Student: The target is a DinB family protein from Gemmatimonadota.

Target sequence: MRASFVVTGLLVAAASMPVHAQGRRGAAGASDHAVSTARLPWQQISGYIAQAAEDMPAEKYSYKPTPEVRSFGQLVAHVAGSQYMFCAAALGEKERAEDDVEKSKTAKDDIVAAMKASNEYCARAYRLSDAATRAPLTMFGTKATRLFALVVNATHDGEHYGNIVTYLRMNGMVPPSSRGQ

Starting minibinder: SDEEEMRRFIKDNFDLAEAYVDKSLKKAEDPKLSLDERKEIAFDVLFFMYSFIRSLRDSNPEFYKFFF

Predicted starting complex, target first:
Amino acid sequence: MRASFVVTGLLVAAASMPVHAQGRRGAAGASDHAVSTARLPWQQISGYIAQAAEDMPAEKYSYKPTPEVRSFGQLVAHVAGSQYMFCAAALGEKERAEDDVEKSKTAKDDIVAAMKASNEYCARAYRLSDAATRAPLTMFGTKATRLFALVVNATHDGEHYGNIVTYLRMNGMVPPSSRGQ
Amino acid sequence: SDEEEMRRFIKDNFDLAEAYVDKSLKKAEDPKLSLDERKEIAFDVLFFMYSFIRSLRDSNPEFYKFFF
């Protein structure tokens, strides 16, 4: 517990300091950079997805609204795998297959761990400098930038969080984004 | 060929989306903007990209399936 608290506190402090660590303060705001602006929605949405994965009971991980769609567990695993793929591209690291997590993880604890690990991996990508994110990459045979890959990642998370909200509601649960905040 | 036309369609639309995103996020670098104004830019970019990718769903199912 003490080791978990120290690690958690360190991660929270690091996550909560990007503004002050950048040396920016005052009325102009702390997020003047393109990357830090793109990070704002990603950080919120990816956090909601991780919390939704924890909130859904293990026995509901096989739930499908219809037979033709992913189960809840498959959907969260798909998000985690896609985050690895997009963020590896943004970091210029070895290509990651979108379906690696979905193919190999089926139990709740494994999928929750994979989702949280993909968030930690992507956090590195969202801390790149603006200059680093201007580097080119190829997406679907076309030229793009690493910054564009980060925007696509956040967009993809947003789409699937919208789907996840529906899965939670159909199982009588209140989504993280709707809780007394 | 049909494949070449599909590749060109994807390229042309991605180029437009990337130009919009780049221009919009460069506006967020203006030191005169408030945090709230930067958040508005960020969520406008996300909303644009969401709408863009959804508009490709019916016209480009292989792209949508592969990407998402």

Tutor: All structures and binding effects here are computed, not measured.

Student: The binder's R38 forms a salt bridge with target D32 and a hydrogen bond to the S31 backbone. True or false: R38Y strengthens predicted binding.

Tutor: False; predicted binding gets weaker. No reliable pose emerges. Tyrosine cannot replace the charge pairing with D32, which may matter in this starting design, so it remains the parent.

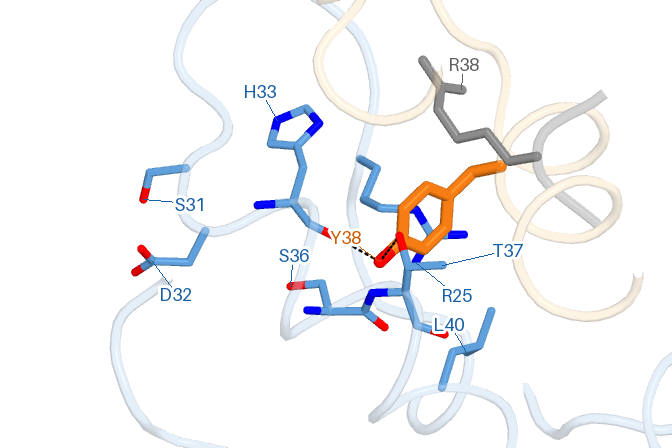
R38Y near target S31 and D32, with the old side chain gray, the new one orange and target residues blue. These views use one predicted model apiece and draw its polar contacts as dashes; a bond that most other predictions lack is treated as absent in the text.

Student: The binder's A17 rests on target F148, and its F67 on target M139 and F140. Are A17M and F67I together worth it?

Tutor: Probably not; binding is predicted to fall, and the pose becomes uncertain. Methionine may crowd F148, or isoleucine may cover less hydrophobic surface, but the pair doesn't separate those explanations.

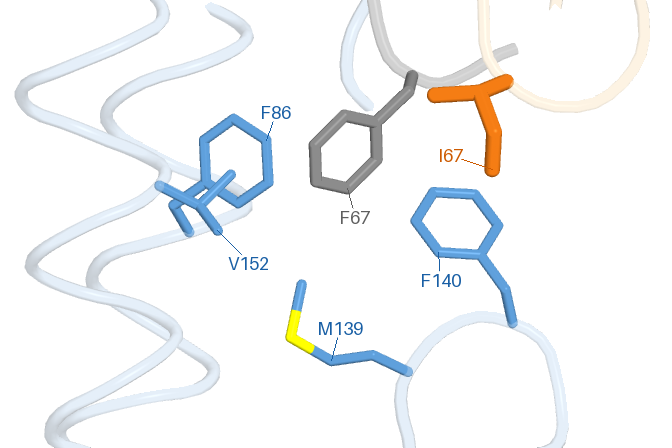
F67I overlaid on the parent's pose, near target M139 and F140.

Student: The binder's E18 hydrogen-bonds to target T145 and lies against A144 and F148. Is the E18Q mutant a better binder than the parent?

Tutor: Yes, it's predicted to be the better binder, and becomes the parent. The pose shifts, and Q18 hydrogen-bonds to the backbones of target K143 and T145 while keeping the packing. An amide can donate hydrogen bonds as well as accept them, and probably costs less to bury beside F148 than a charge.

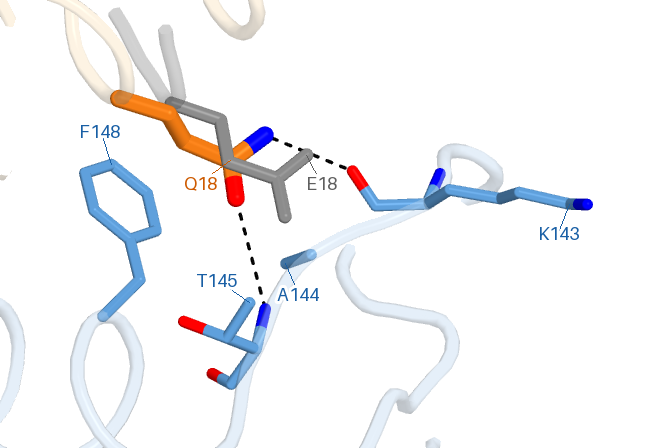
E18Q with target K143, A144, T145 and F148.

Student: The binder's E62 touches target M1. Does E62Q strengthen the binder's hold?

Tutor: No, predicted binding stays roughly where it was, so the parent stands. Q62 has no lasting target contact, suggesting the touch on M1 contributes little.

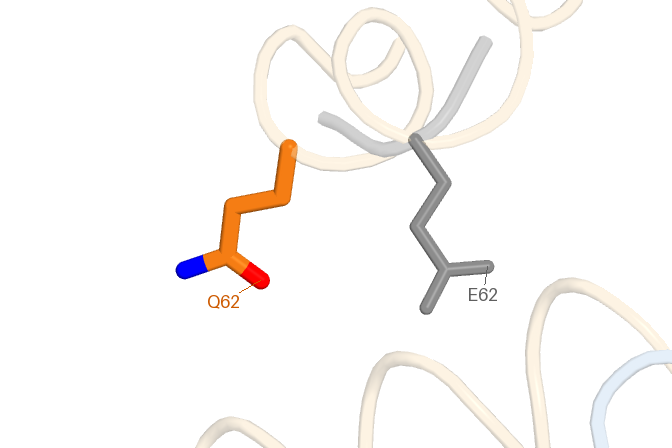
E62Q, with the parent overlaid on the mutant's pose.

Student: The binder's R38 now hydrogen-bonds to target S36 and T37 and leans on L40, while its A42 sits against target T37 and P41. Do R38K and A42T give the target a stronger partner?

Tutor: No, a much weaker one is predicted, with no dependable pose. Lysine offers fewer hydrogen-bonding groups, and branched threonine may not fit where alanine does. Either could be responsible.

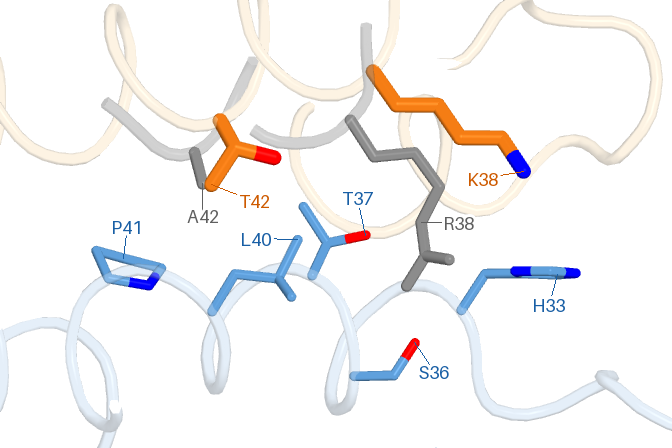
R38K and A42T overlaid on the parent's pose, near target S36, T37, L40 and P41.

Student: Back to the binder's E62, beside target M1. True or false: E62K strengthens predicted binding.

Tutor: False; predicted binding is essentially unchanged. K62 finds no steady partner, and although the binder's R57 gains a salt bridge to target E159, other contacts go. Charge at 62 seems unimportant in this parent, which we keep.

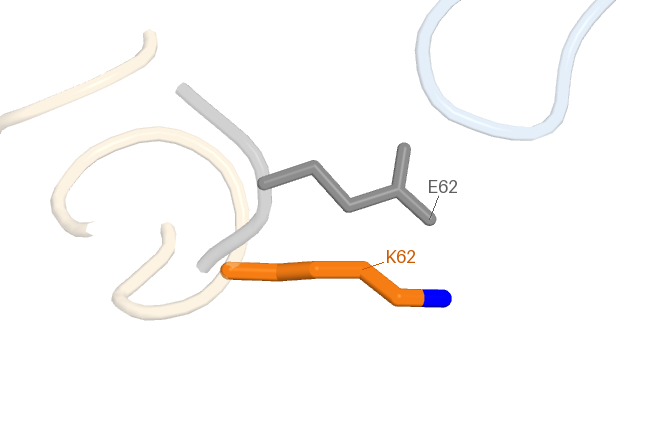
E62K, with the parent overlaid on the mutant's pose.

Student: I'm thinking about R38F, replacing the arginine that bonds to target S36 and T37. Worth it?

Tutor: Probably not; binding is predicted to fall sharply, and the binder has no convincing placement. Phenylalanine's side chain cannot hydrogen-bond, which may suit this polar spot poorly.

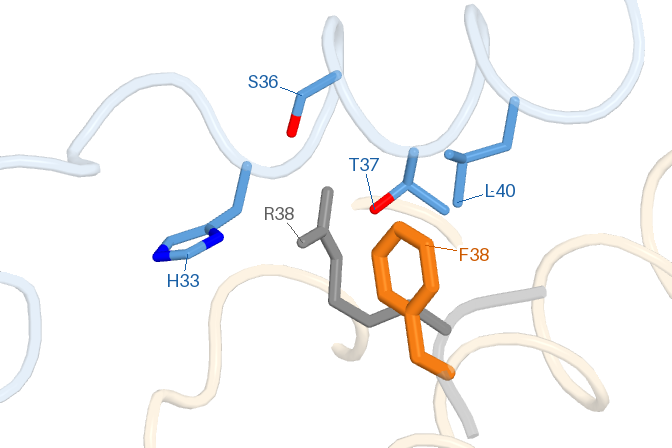
R38F overlaid on the parent's pose, near target S36, T37 and L40.

Student: The binder's L25 nestles against target A34, T37 and L147. Its F66 touches target residues including M85, F86 and F140, with backbone hydrogen bonds to H78 and H156. Is the mutant with L25K and F66Y a better binder?

Tutor: No, it's predicted to be far poorer, without a trustworthy pose. Both mutations bring polar groups into largely hydrophobic surroundings, a plausible cost, though neither is isolated.

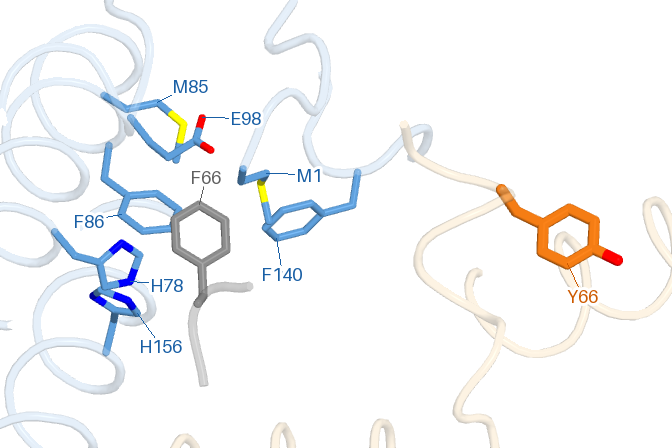
F66Y overlaid on the parent's pose, near target H78, M85, F86, F140 and H156.

Student: The binder's K39 lies against target L40, and its I41 only grazes target T37. Do K39M and I41N strengthen its hold?

Tutor: No, predicted binding gets much weaker, and the pose is unresolved. Such sparse contacts don't explain that. Perhaps I41 supports the binder's own fold, where asparagine would substitute badly, but K39M could also contribute.

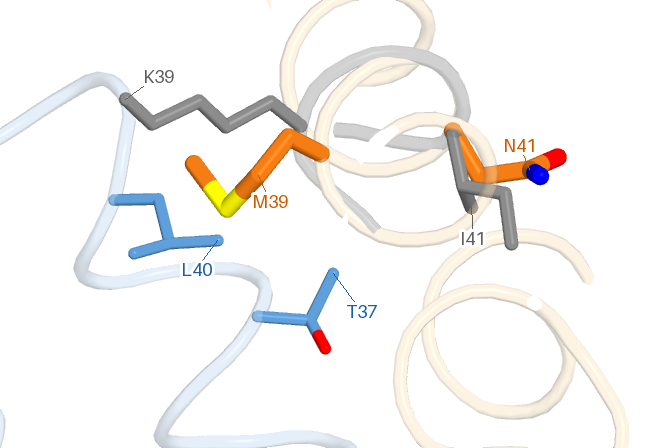
K39M and I41N overlaid on the parent's pose, near target T37 and L40.

Student: The binder's F63 rests on target F140. Does F63L make a stronger partner?

Tutor: No, an equivalent one in the model, so the parent stays. The pose shifts and L63 loses steady contact, but the binder's F67 reaches F140, possibly compensating.

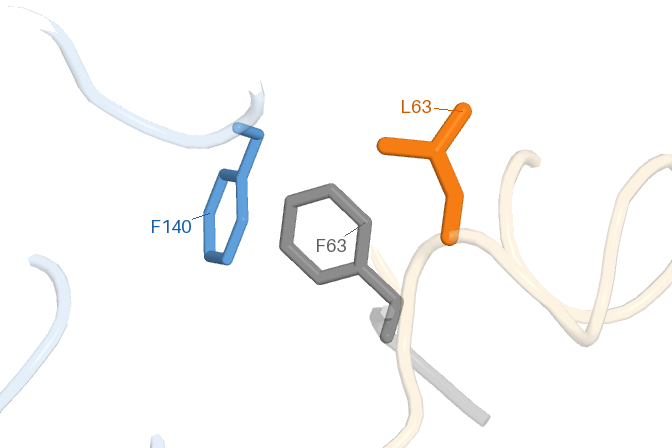
F63L near target F140, with the parent overlaid on the mutant's pose.

Student: The binder's F14 touches target F140, T142 and F148. True or false: F14M strengthens predicted binding.

Tutor: True, predicted binding improves, making this the parent. M14 keeps F140 and F148 and reaches target M139. A flexible hydrophobic chain may settle between those aromatic rings more easily than a third ring does.

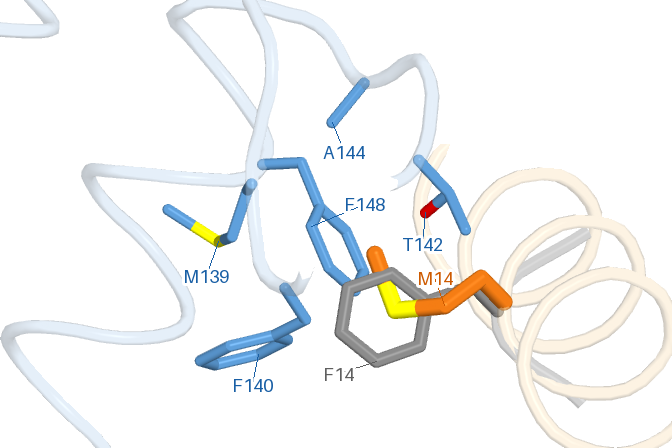
F14M among target M139, F140, T142 and F148.

Student: The binder's D30, in a loop, has no steady target contact. Its F66 now touches target M85, E98 and H156, with backbone bonds to H78 and H156. Are D30N and F66L worth it?

Tutor: Probably, yes. A gain in binding is predicted, and both are carried forward. N30 stays clear of the target, while L66 meets target F140. The binder's M49 gains target V151, and its Y50 trades target E159 for T155 and G158. The smaller leucine may let the second helix reseat, but D30N could share the credit.

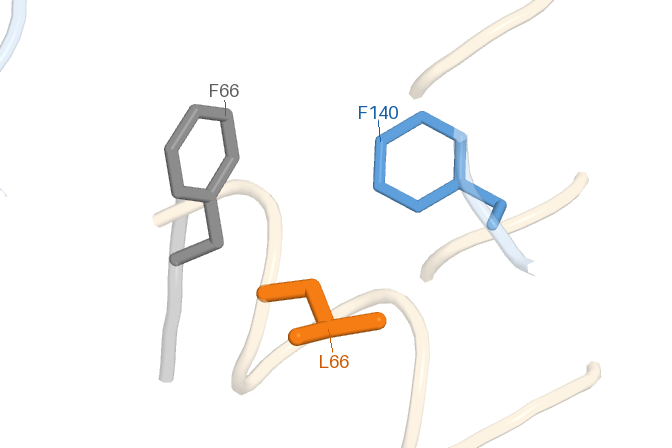
F66L near target F140, with the parent overlaid on the mutant's pose.

Student: The binder's F63 still lies on target F140. Is the F63I mutant a better binder than this parent?

Tutor: Yes, it's the better binder by prediction, and the new parent. I63 keeps F140. The binder's L66 and F67 leave that ring, but its E62 touches it, its N60 hydrogen-bonds to the F140 backbone, and its K65 pairs with target E98. Isoleucine's shape may seat the third helix better. Leucine brought no predicted gain, though in a different parent.

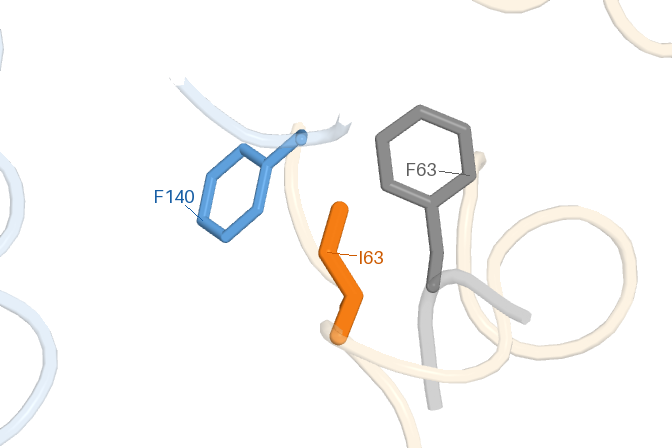
F63I beside target F140.

Student: The binder's R38 hydrogen-bonds to target S36 and T37. Does R38Y strengthen the hold in this parent?

Tutor: No, predicted binding stays roughly where it was, and arginine is retained. Y38 bonds to the backbones of S36 and T37 and lies against T37 and L40. The same mutation hurt the starting design, perhaps because R38 then had a salt bridge to lose. Here, hydrogen bonding seems sufficient.

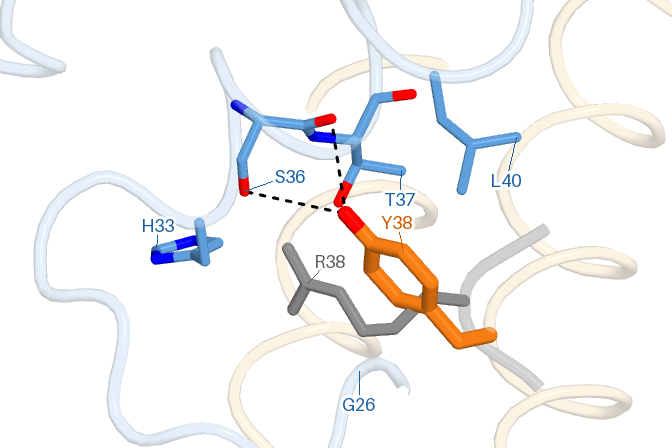
R38Y with target S36, T37 and L40.

Student: The binder's L25 sits against target A34, T37 and L147. Does L25I make a stronger partner?

Tutor: No, a weaker one is predicted, so leucine stays. I25 touches the same residues, but the binder's A28 loses target H33, and its E29 comes near the like-charged target D130. Branching close to the backbone may nudge the first helix out of place.

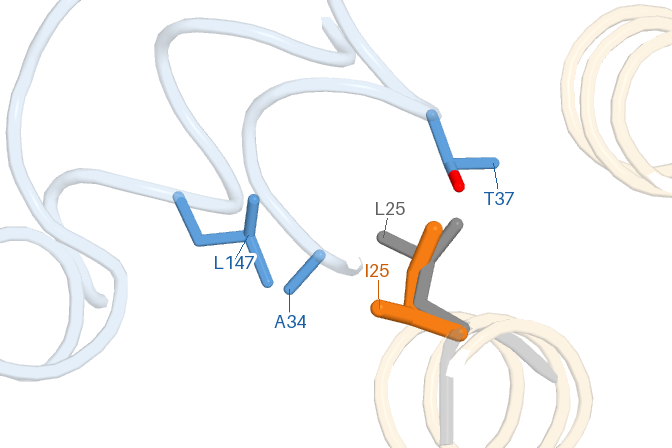
L25I near target A34, T37 and L147, with the parent overlaid on the mutant's pose.

Student: The binder's D36 has no lasting target contact. True or false: D36E strengthens predicted binding.

Tutor: False; predicted binding is essentially unchanged, and the parent stands. E36 keeps the charge and likewise finds no partner, so the extra length probably adds nothing.

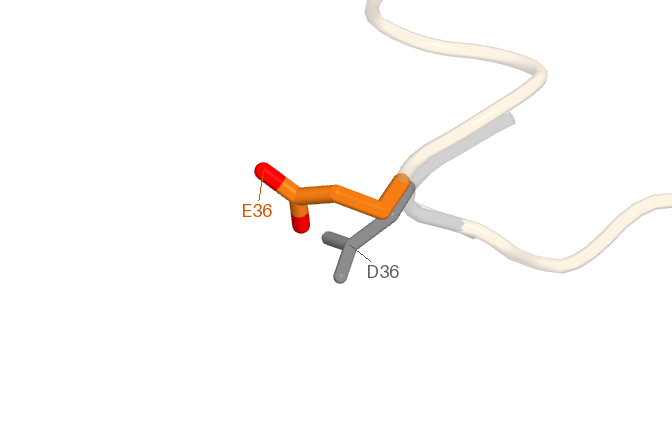
D36E, with no target residue close enough to show.

Student: Which design comes out best overall?

Tutor: The one carrying F14M, E18Q, D30N, F63I and F66L, which has a confidently modelled interface and is predicted to bind far better than the start.

Final sequence: SDEEEMRRFIKDNMDLAQAYVDKSLKKAENPKLSLDERKEIAFDVLFFMYSFIRSLRDSNPEIYKLFF

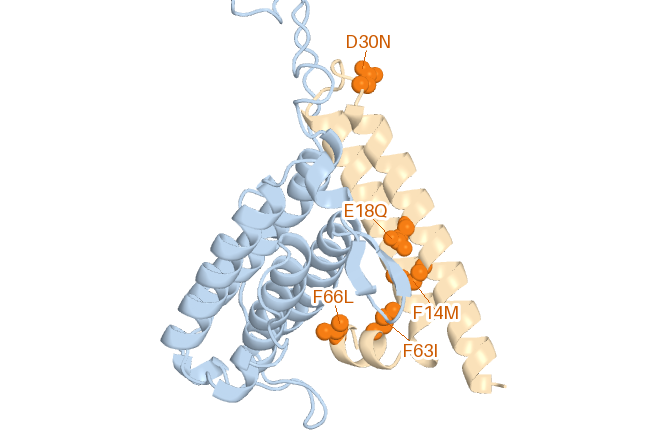
The final complex, with the target pale blue, the binder pale orange and the mutated side chains as orange spheres.

Student: What does this target want from a binder?

Tutor: The predictions favor well-fitted hydrophobic side chains around target F140 and F148: methionine at binder position 14 and isoleucine at 63. Beside them, they favor a neutral amide at 18 to bond with the target's K143 and T145 backbones. Leucine at 25 suits the target's A34, T37 and L147 patch, and 38 appears to need a hydrogen-bonding side chain, with arginine the safest choice.

In the final model, the binder's L46, M49 and Y50 cover the target helix from V151 to E159, and its L66 settles against target M85 and F86, although that contact varies between models. Salt bridges join binder R54 to target E159 and binder K65 to target E98.

The predictions argue against isoleucine at 25 and phenylalanine at 38. More tentatively, since these come only in pairs, they discourage enlarging A17 or A42, replacing F67, and adding polar groups at 25, 41 or 66. The mutations tried at 36 and 62 offer no predicted gain.